Client: This target, a bacterial MORN repeat variant, has strands bearing aromatic side chains, with polar and positively charged groups around them. How does a helical minibinder cover the rings while satisfying their neighbours?

Target sequence: MARRLPEKPSAQTSEPFIQNHKDGSLWATGQTKDGQPTGYWEWFRRDGTRLRSGHFTAGVQTGEWTTYDKTGQVYKVTVMKPKKPAVRSSPGGAGS

Starting binder: DIEEEIDEEFFKEVIKYLVSEAEEQEMTPETVKVQLAFFFRELLRRFERAGRKRAARRLMRFWDRVQDLLEEAVEDENISAFFRRLLQ

Backbone model:
């Protein structure tokens, strides 16, 4: 099934992803497309507080990634930059 | 036998792959966690389809240890420490 993505939202080809800590509390939630992380993602500590959030584009962290402290306030924001291999460094297809 | 080979071989391959990928692409711990999670989910599905319950249980135990180290790496923003501890 090698269909190119049309104008549609990623919801049709993306799947929700949930992973829990060992104690069953939420650790990570987001979406995947073709086995790669995509869209908005959130990460949580075992006590339920948000640790980090941000976006992936085709398996790569992009844009602003926000780290939260244990009170839920923004601690820092990191802007992800494209790296040299993000463009066309994987002609062999073993990308991620 | 086969389950032992799969456990050790896959663990070693995962470690080698992650170290190589992380250094080449300057991956963050979050990216490593997601990539590993997908790899292990797919491998677990393959074991379950094949009826290999012991291999699946051993993979889940390994993943359990990996999650502990990844949680530390994500909080500390230090993927090198994760690899160092995982290889011990």
């Amino acid at each position: 099934m090698a269909r190119r993505l049309p104008e549609k939202p990623s919801a049709q080809t993306s799947e929700p992803f949930i992973q829990n800590h060992k104690d069953g509390s939420l650790w990570a939630t987001g979406q995947t497309k073709d086995g790669q992380p995509t869209g908005y993602w959130e990460w949580f500590r075992r006590d339920g507080t948000r640790l980090r959030s941000g976006h992936f584009t085709a398996g790569v962290q992009t844009g602003e990634w926000t780290t939260y402290d244990k009170t839920g306030q923004v601690y820092k924001v990191t802007v992800m930059k494209p790296k040299k291999p993000a463009v066309r460094s994987s002609p062999g297809g073993a990308g991620s | 036998d086969i389950e032992e080979e799969i456990d050790e071989e896959f663990f070693k391959e995962v470690i080698k792959y992650l170290v190589s990928e992380a250094e080449e692409q300057e991956m963050t711990p979050e990216t490593v966690k997601v990539q590993l999670a997908f790899f292990f989910r797919e491998l677990l599905r393959r074991f379950e389809r094949a009826g290999r319950k012991r291999a699946a249980r051993r993979l889940m135990r390994f993943w359990d240890r990996v999650q502990d180290l990844l949680e530390e790496a994500v909080e500390d923003e230090n993927i090198s420490a994760f690899f160092r501890r995982l290889l011990q």

Consultant: That takes a balance of shape and charge. Every structure and outcome here is computed, with no experiment behind it. Initially, the binder's second helix lies against target Phe17, Trp27, Trp41 and Trp43, while acids on its third helix meet target Lys22, Arg45 and Arg46. Each variant is compared with the parent sequence, meaning the best design so far.

Client: In which direction does S20A/K33W/R41Q push predicted binding?

Consultant: Sharply upward, so this becomes the parent sequence. Binder Lys33 hydrogen-bonds to target Gln19 and touches Trp27 and Trp43; its replacement, tryptophan, rests on Trp43. Binder Gln41 keeps the arginine's contact with target Phe17 and adds a hydrogen bond to Gln19. Position 20 stays off the interface. Removing two charges from an aromatic surface may help, but no swap can be credited alone.

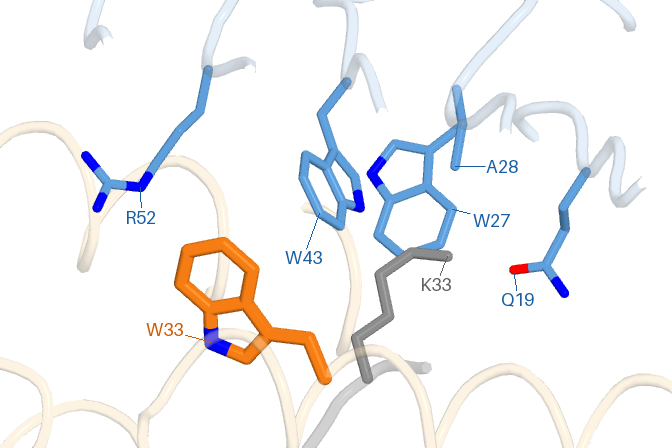
K33W near target Gln19, Trp27 and Trp43, with the old side chain gray, the new one orange and target residues blue. The close-ups each come from a single predicted structure, whose polar contacts are dashed; the text goes by what most predictions agree on, which may be fewer bonds.

Client: Characterise the predicted outcome of W33Y/V34K/Q35N.

Consultant: Severely impaired binding, with no reliable placement on the target. In the parent, binder Trp33 touches target Trp43, Val34 nestles among Pro37, Trp41, Trp43 and Phe56, and Gln35 is peripheral. Putting a charged lysine into the valine's hydrophobic niche is the likeliest problem.

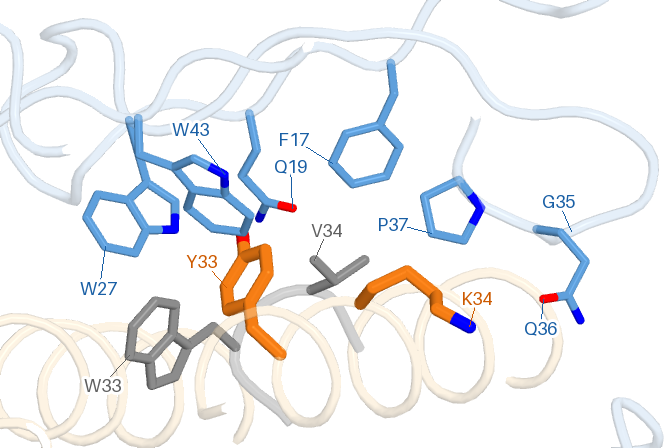
V34K and W33Y near target Trp27, Pro37 and Trp43.

Client: Compared with the parent sequence, does A37I/M60Y/R61E improve predicted binding?

Consultant: No, it declines. Binder Ala37 touches target Trp27 and bonds to Gln19 through its backbone, whereas isoleucine meets Phe17 instead. Positions 60 and 61 lose only faint contact with target Lys22. Binder Trp63 also leaves target Gln19 and Trp27, so the extra bulk may disturb neighbouring contacts.

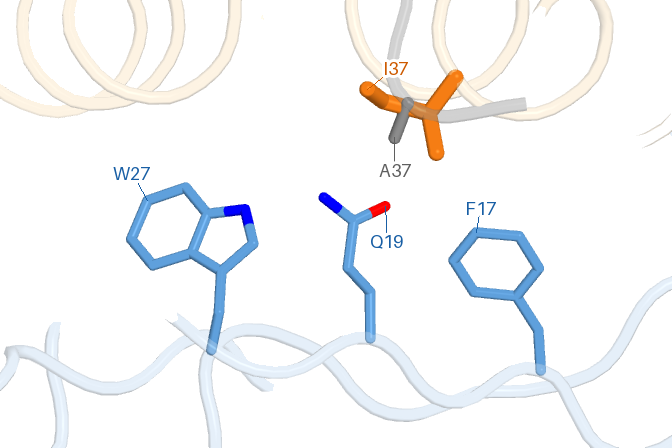
A37I near target Phe17, Gln19 and Trp27.

Client: Does E75D impair binding in the model?

Consultant: No, predicted binding is left about intact, and the parent stays. Binder Glu75 forms salt bridges with target Arg45 and Lys70, while the shorter aspartate merely grazes Thr67, Tyr75 and Lys76. Those bridges seem dispensable here.

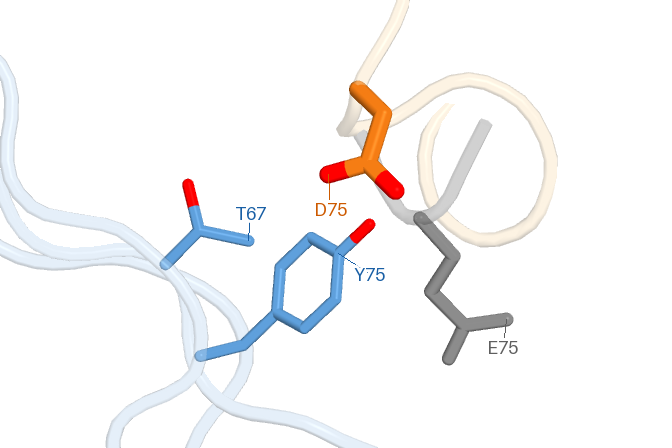
E75D near target Thr67 and Tyr75, with the old binder overlaid on the new pose.

Client: Which way does D68E/L70R/E75G move predicted binding?

Consultant: Steeply downward, and the model finds no convincing arrangement. In the parent, binder Asp68 pairs with target Arg46, Leu70 covers Trp27, and Glu75 has its two bridges. Arginine puts charge at a hydrophobic contact, and glycine can weaken a helix; either could contribute.

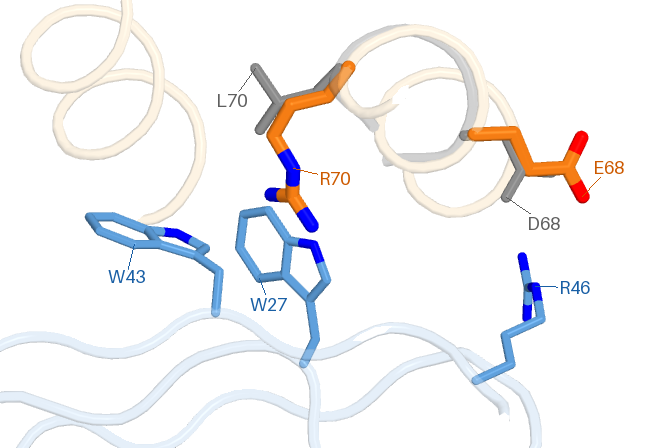
L70R and D68E near target Trp27, Trp43 and Arg46, with the variant overlaid on the earlier pose.

Client: How would you characterise R61F/D68N/E75R?

Consultant: Predicted binding is impaired. Binder Phe61 leans on target Lys22, which the arginine hardly reaches. However, Asn68 reduces the salt bridge with target Arg46 to a hydrogen bond, and Arg75 loses the bridges to Arg45 and Lys70. These basic loops probably prefer a more acidic partner.

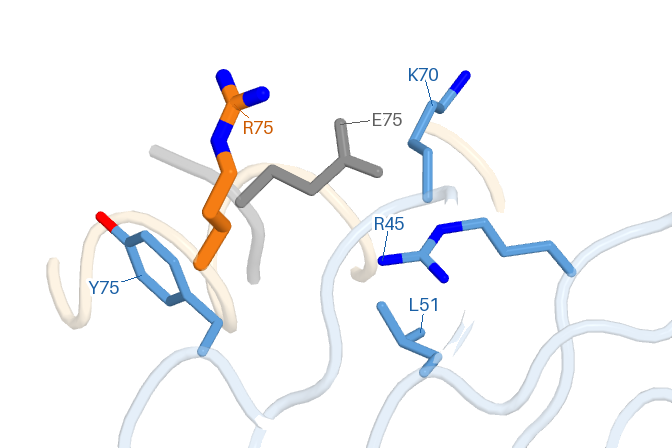
E75R near target Arg45, Lys70 and Tyr75.

Client: Is F38Q predicted to improve on the parent sequence?

Consultant: No, it is on a par and is not kept. Binder Phe38 touches target Phe17, Thr32, Gln36, Pro37 and Trp41. Glutamine retains Phe17 and hydrogen-bonds to the Gly35 backbone, perhaps compensating for the smaller contact area.

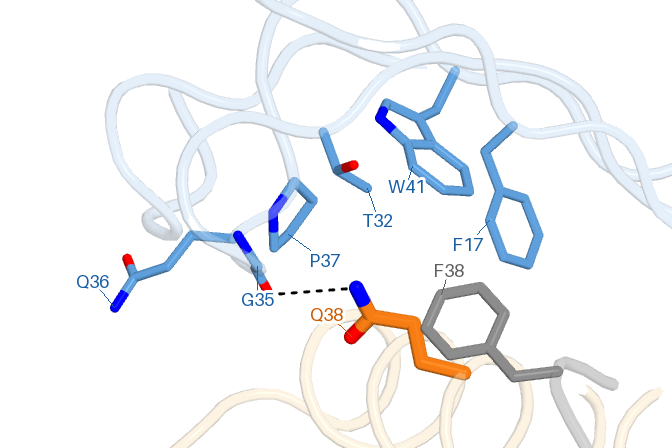
F38Q near target Phe17, Gly35 and Pro37.

Client: Does T28I/Q41L/E75Q impair predicted binding?

Consultant: Yes, heavily. The binder shifts: Ile28 meets target Thr78 and Met80, abandoning the threonine's hydrogen bond to Gln61. Binder Leu41 touches target Phe17, Gln19 and Trp27 but cannot hydrogen-bond to Gln19, and Gln75 loses its bridges. The lost hydrogen bonds may have helped position the binder.

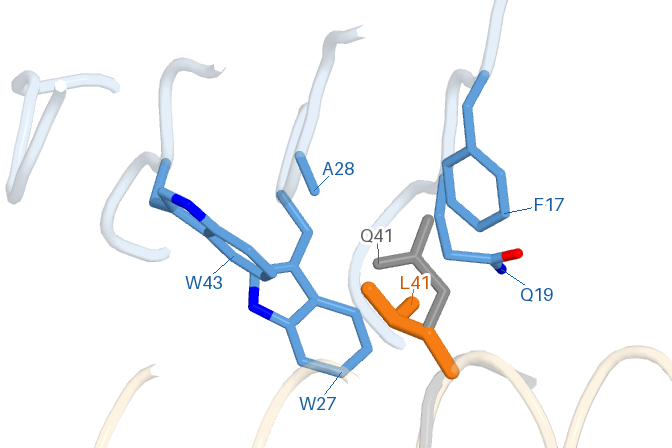
Q41L near target Phe17, Gln19 and Trp27, with the old binder overlaid on the new pose.

Client: In which direction does V74L push predicted binding?

Consultant: Upward, making it the parent sequence. Binder Val74 touches only target Leu51, while leucine also reaches Trp27. Binder Trp33 gains contact with target Phe17, Gln19 and Ala28 too. This lone swap suggests that a longer hydrophobic side chain fills the space better.

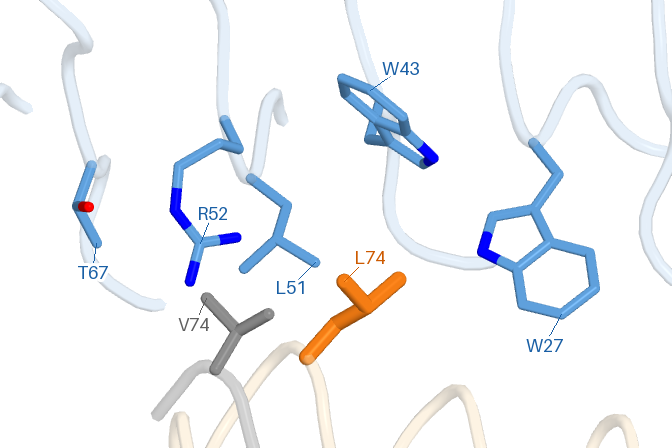
V74L near target Trp27, Trp43 and Leu51.

Client: Characterise the predicted outcome of E30T/F40N/E75V.

Consultant: Greatly impaired binding. Binder Glu30 lies against target Trp43 and Trp65, salt-bridges Arg52 and hydrogen-bonds to Gln61. Threonine keeps the ring contacts but offers Arg52 only a hydrogen bond. Binder Val75 loses the bridge to target Arg45, position 40 remains marginal, and Trp33 loses its recent gains. The missing charge at 30 is a plausible cause.

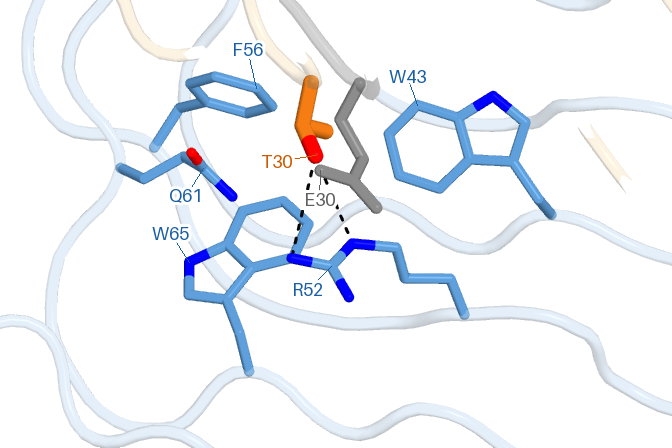
E30T near target Trp43, Arg52, Gln61 and Trp65.

Client: Against the parent sequence, does E26G/Q35R/F38Y improve predicted binding?

Consultant: Yes, and it becomes the parent. Binder positions 26 and 35 make no lasting target contact before or after. Binder Tyr38 retains the phenylalanine's contacts with target Phe17, Thr32 and Gly35 but loses Gln36, Pro37 and Trp41, while binder Trp63 gains target Gln19. The contacts do not clearly explain the improvement.

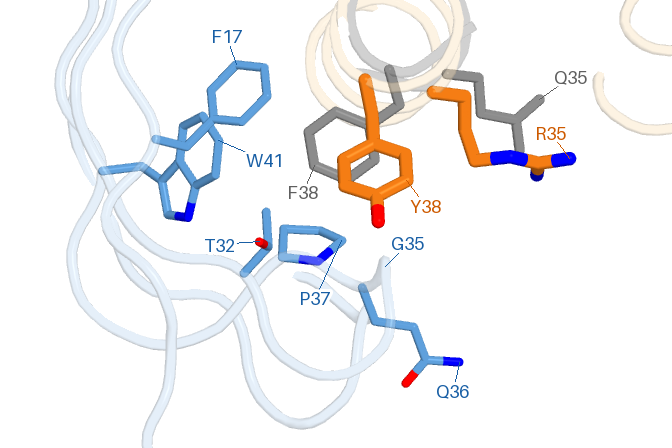
F38Y and Q35R near target Phe17, Thr32 and Gly35.

Client: Does E30I/Y38L/E75M impair predicted binding?

Consultant: Yes, severely. Binder Ile30 touches target Trp43 and Gln61 but forfeits the glutamate's bonds to Arg52 and Gln61. Binder Leu38 loses target Gly35, and Met75 trades the Arg45 bridge for contact with Leu51. Hydrophobic contact seems a poor substitute for the charge pairing.

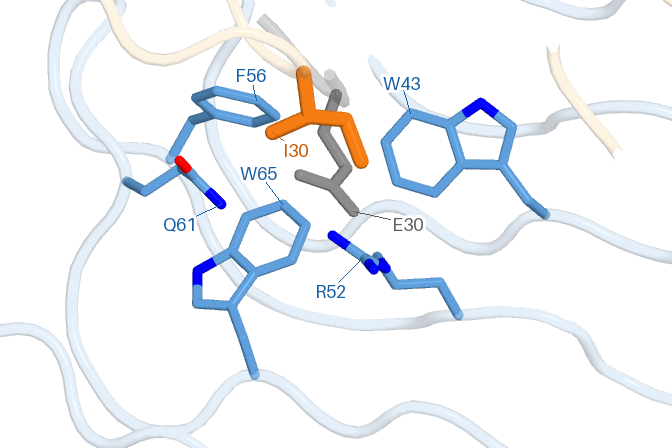
E30I near target Trp43, Arg52 and Gln61.

Client: Where does E13R/T28S/D64S send predicted binding?

Consultant: Far downward. Binder position 13 remains off the interface, Ser28 preserves the hydrogen bond to target Gln61, and Ser64 keeps touching Lys22 while adding a bond to Arg46. Elsewhere, binder Trp33 loses target Phe17 and Gln19, and binder Asp68 loses its bridge to Lys22. The swapped residues' own contacts leave the drop unexplained.

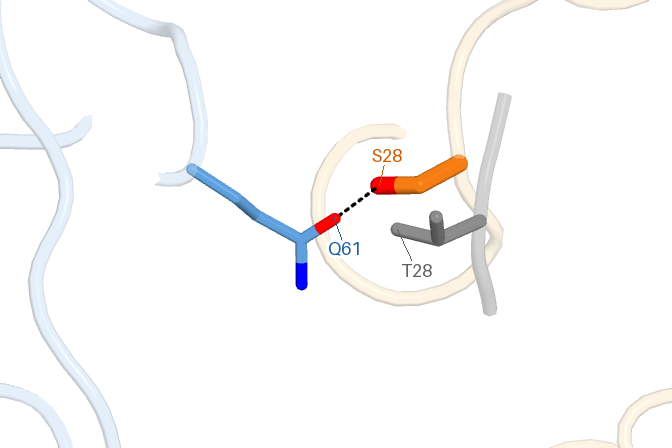
T28S beside target Gln61.

Client: What is the predicted outcome of T31V/A37E/E71Q?

Consultant: Strongly impaired binding. Binder Val31 sits closer to target Phe56 and Gln61, and Glu37 adds a hydrogen bond to Gln19. But binder Gln71 keeps only target Trp27, losing the glutamate's bonds to His21 and Arg46, while binder Trp33 and Val34 both leave target Trp43. Those losses probably outweigh the gains.

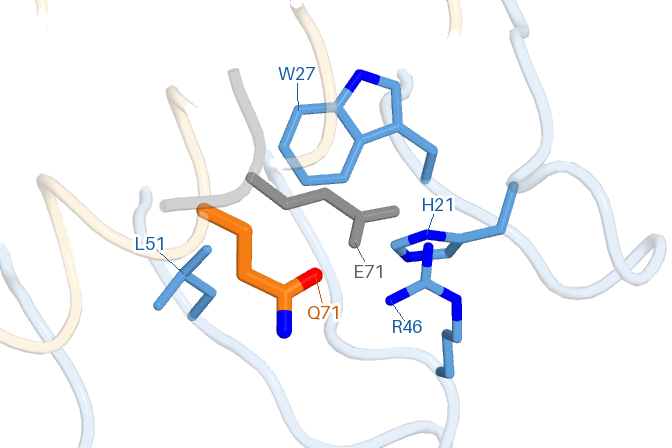
E71Q near target His21, Trp27 and Arg46.

Client: Does D64S alone improve predicted binding over the parent sequence?

Consultant: No, it is about level, so the parent stays. Binder Asp64 rests against target Lys22, and serine hydrogen-bonds to it. The earlier drop therefore probably involves E13R or T28S, alone or in combination.

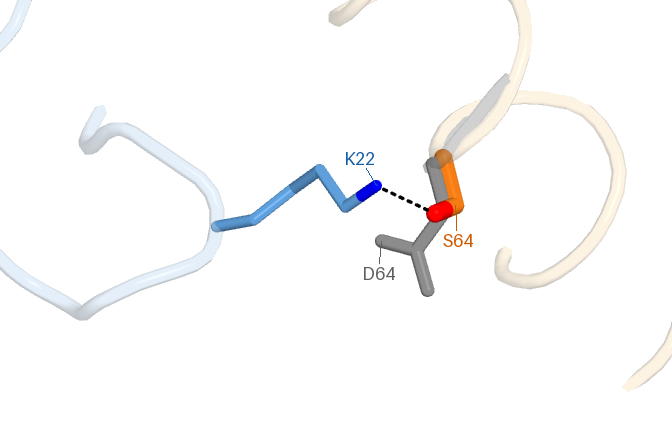
D64S beside target Lys22.

Client: Does E30A/W33F/Q41R impair predicted binding?

Consultant: Yes, by a wide margin. The binder moves, and Ala30 touches only target Phe56, with the Arg52 bridge gone. Binder Phe33 keeps target Phe17 and Trp27 but loses Gln19, Ala28 and Trp43. Binder Arg41 preserves the glutamine's contacts, which points toward the two smaller side chains as the cause.

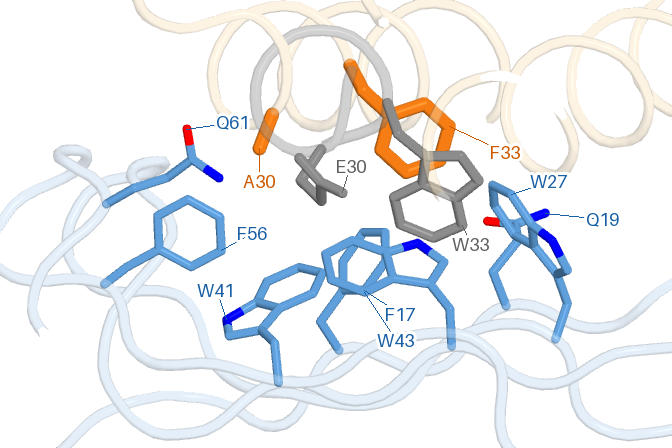
W33F and E30A near target Phe17, Trp27, Trp43 and Phe56.

Client: In which direction does W33D push predicted binding?

Consultant: Downward. Binder Trp33 spans target Phe17, Gln19, Trp27, Ala28 and Trp43. Aspartate hydrogen-bonds to Gln19 and both tryptophans but covers much less. As a lone swap, it suggests this spot values a broad ring above added hydrogen bonds.

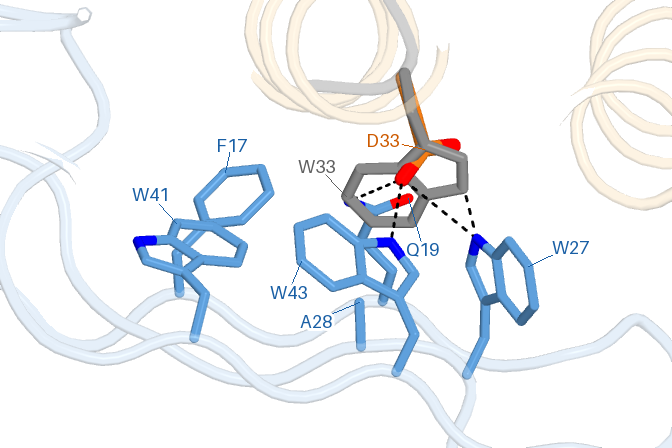
W33D near target Phe17, Gln19, Trp27 and Trp43.

Client: Characterise the predicted outcome of D64K/D68E/E71T.

Consultant: Impaired binding. Binder Lys64 still touches target Lys22, now with a like charge. Binder Glu68 keeps the Lys22 bridge but loses Arg46, and Thr71 only brushes target His21, Trp27 and Arg46. Losing both bridges to Arg46 is a likely cost.

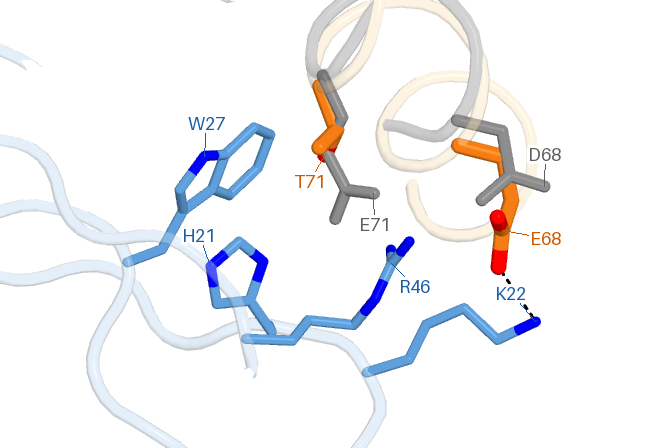
E71T and D68E near target His21, Lys22, Trp27 and Arg46.

Client: Compared with the parent sequence, does Y38D/F40Q/E77K improve predicted binding?

Consultant: No, it falls sharply. Binder Asp38 keeps only target Gly35, though Gln40 gains a hydrogen bond to Gln19. Binder Lys77 touches target Tyr75, losing the glutamate's bridges to Arg52 and Lys76. Both reversing that charge and losing the tyrosine's contact with target Phe17 could contribute.

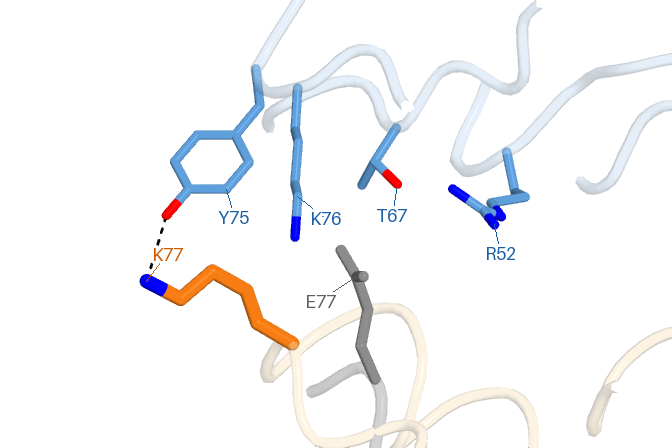
E77K near target Arg52, Tyr75 and Lys76.

Client: Which design comes out best overall?

Consultant: The one combining S20A/K33W/R41Q, V74L and E26G/Q35R/F38Y. It has a confidently modelled interface and is predicted to bind far better than the start.

Final binder: DIEEEIDEEFFKEVIKYLVAEAEEQGMTPETVWVRLAYFFQELLRRFERAGRKRAARRLMRFWDRVQDLLEEALEDENISAFFRRLLQ

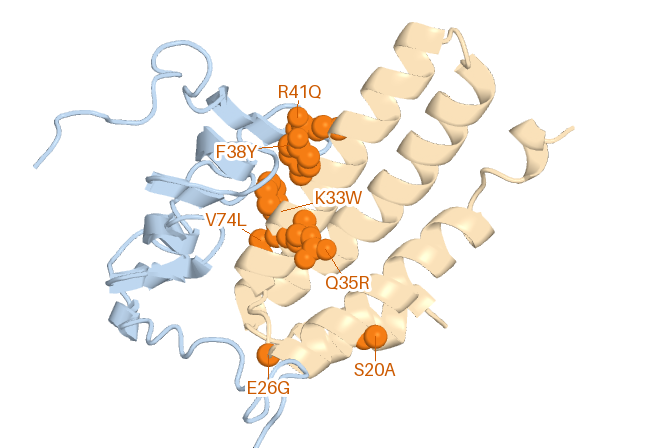
The final complex, with the target pale blue, the binder pale orange and side chains that differ from the start as orange spheres.

Client: What does this target want from a binder?

Consultant: The predictions favor a hydrophobic centre: binder Trp33 across the target's rings, Val34 in its niche, and Leu70 and Leu74 against target Trp27. Lone swaps support Trp33 and Leu74 most directly. Around them, the models favor binder Thr28 and Gln41 hydrogen-bonding to target Gln61 and Gln19, and a small residue at 37. They also favor acids at binder 30 and 77 for target Arg52, and at 68 and 71 for Arg46, although that evidence comes from combined swaps.

There is some latitude, since the binder tolerates Gln38, Ser64 or Asp75 individually. The predictions argue against putting charge into the hydrophobic centre, shrinking Trp33, or removing the acids that face target Arg46 and Arg52.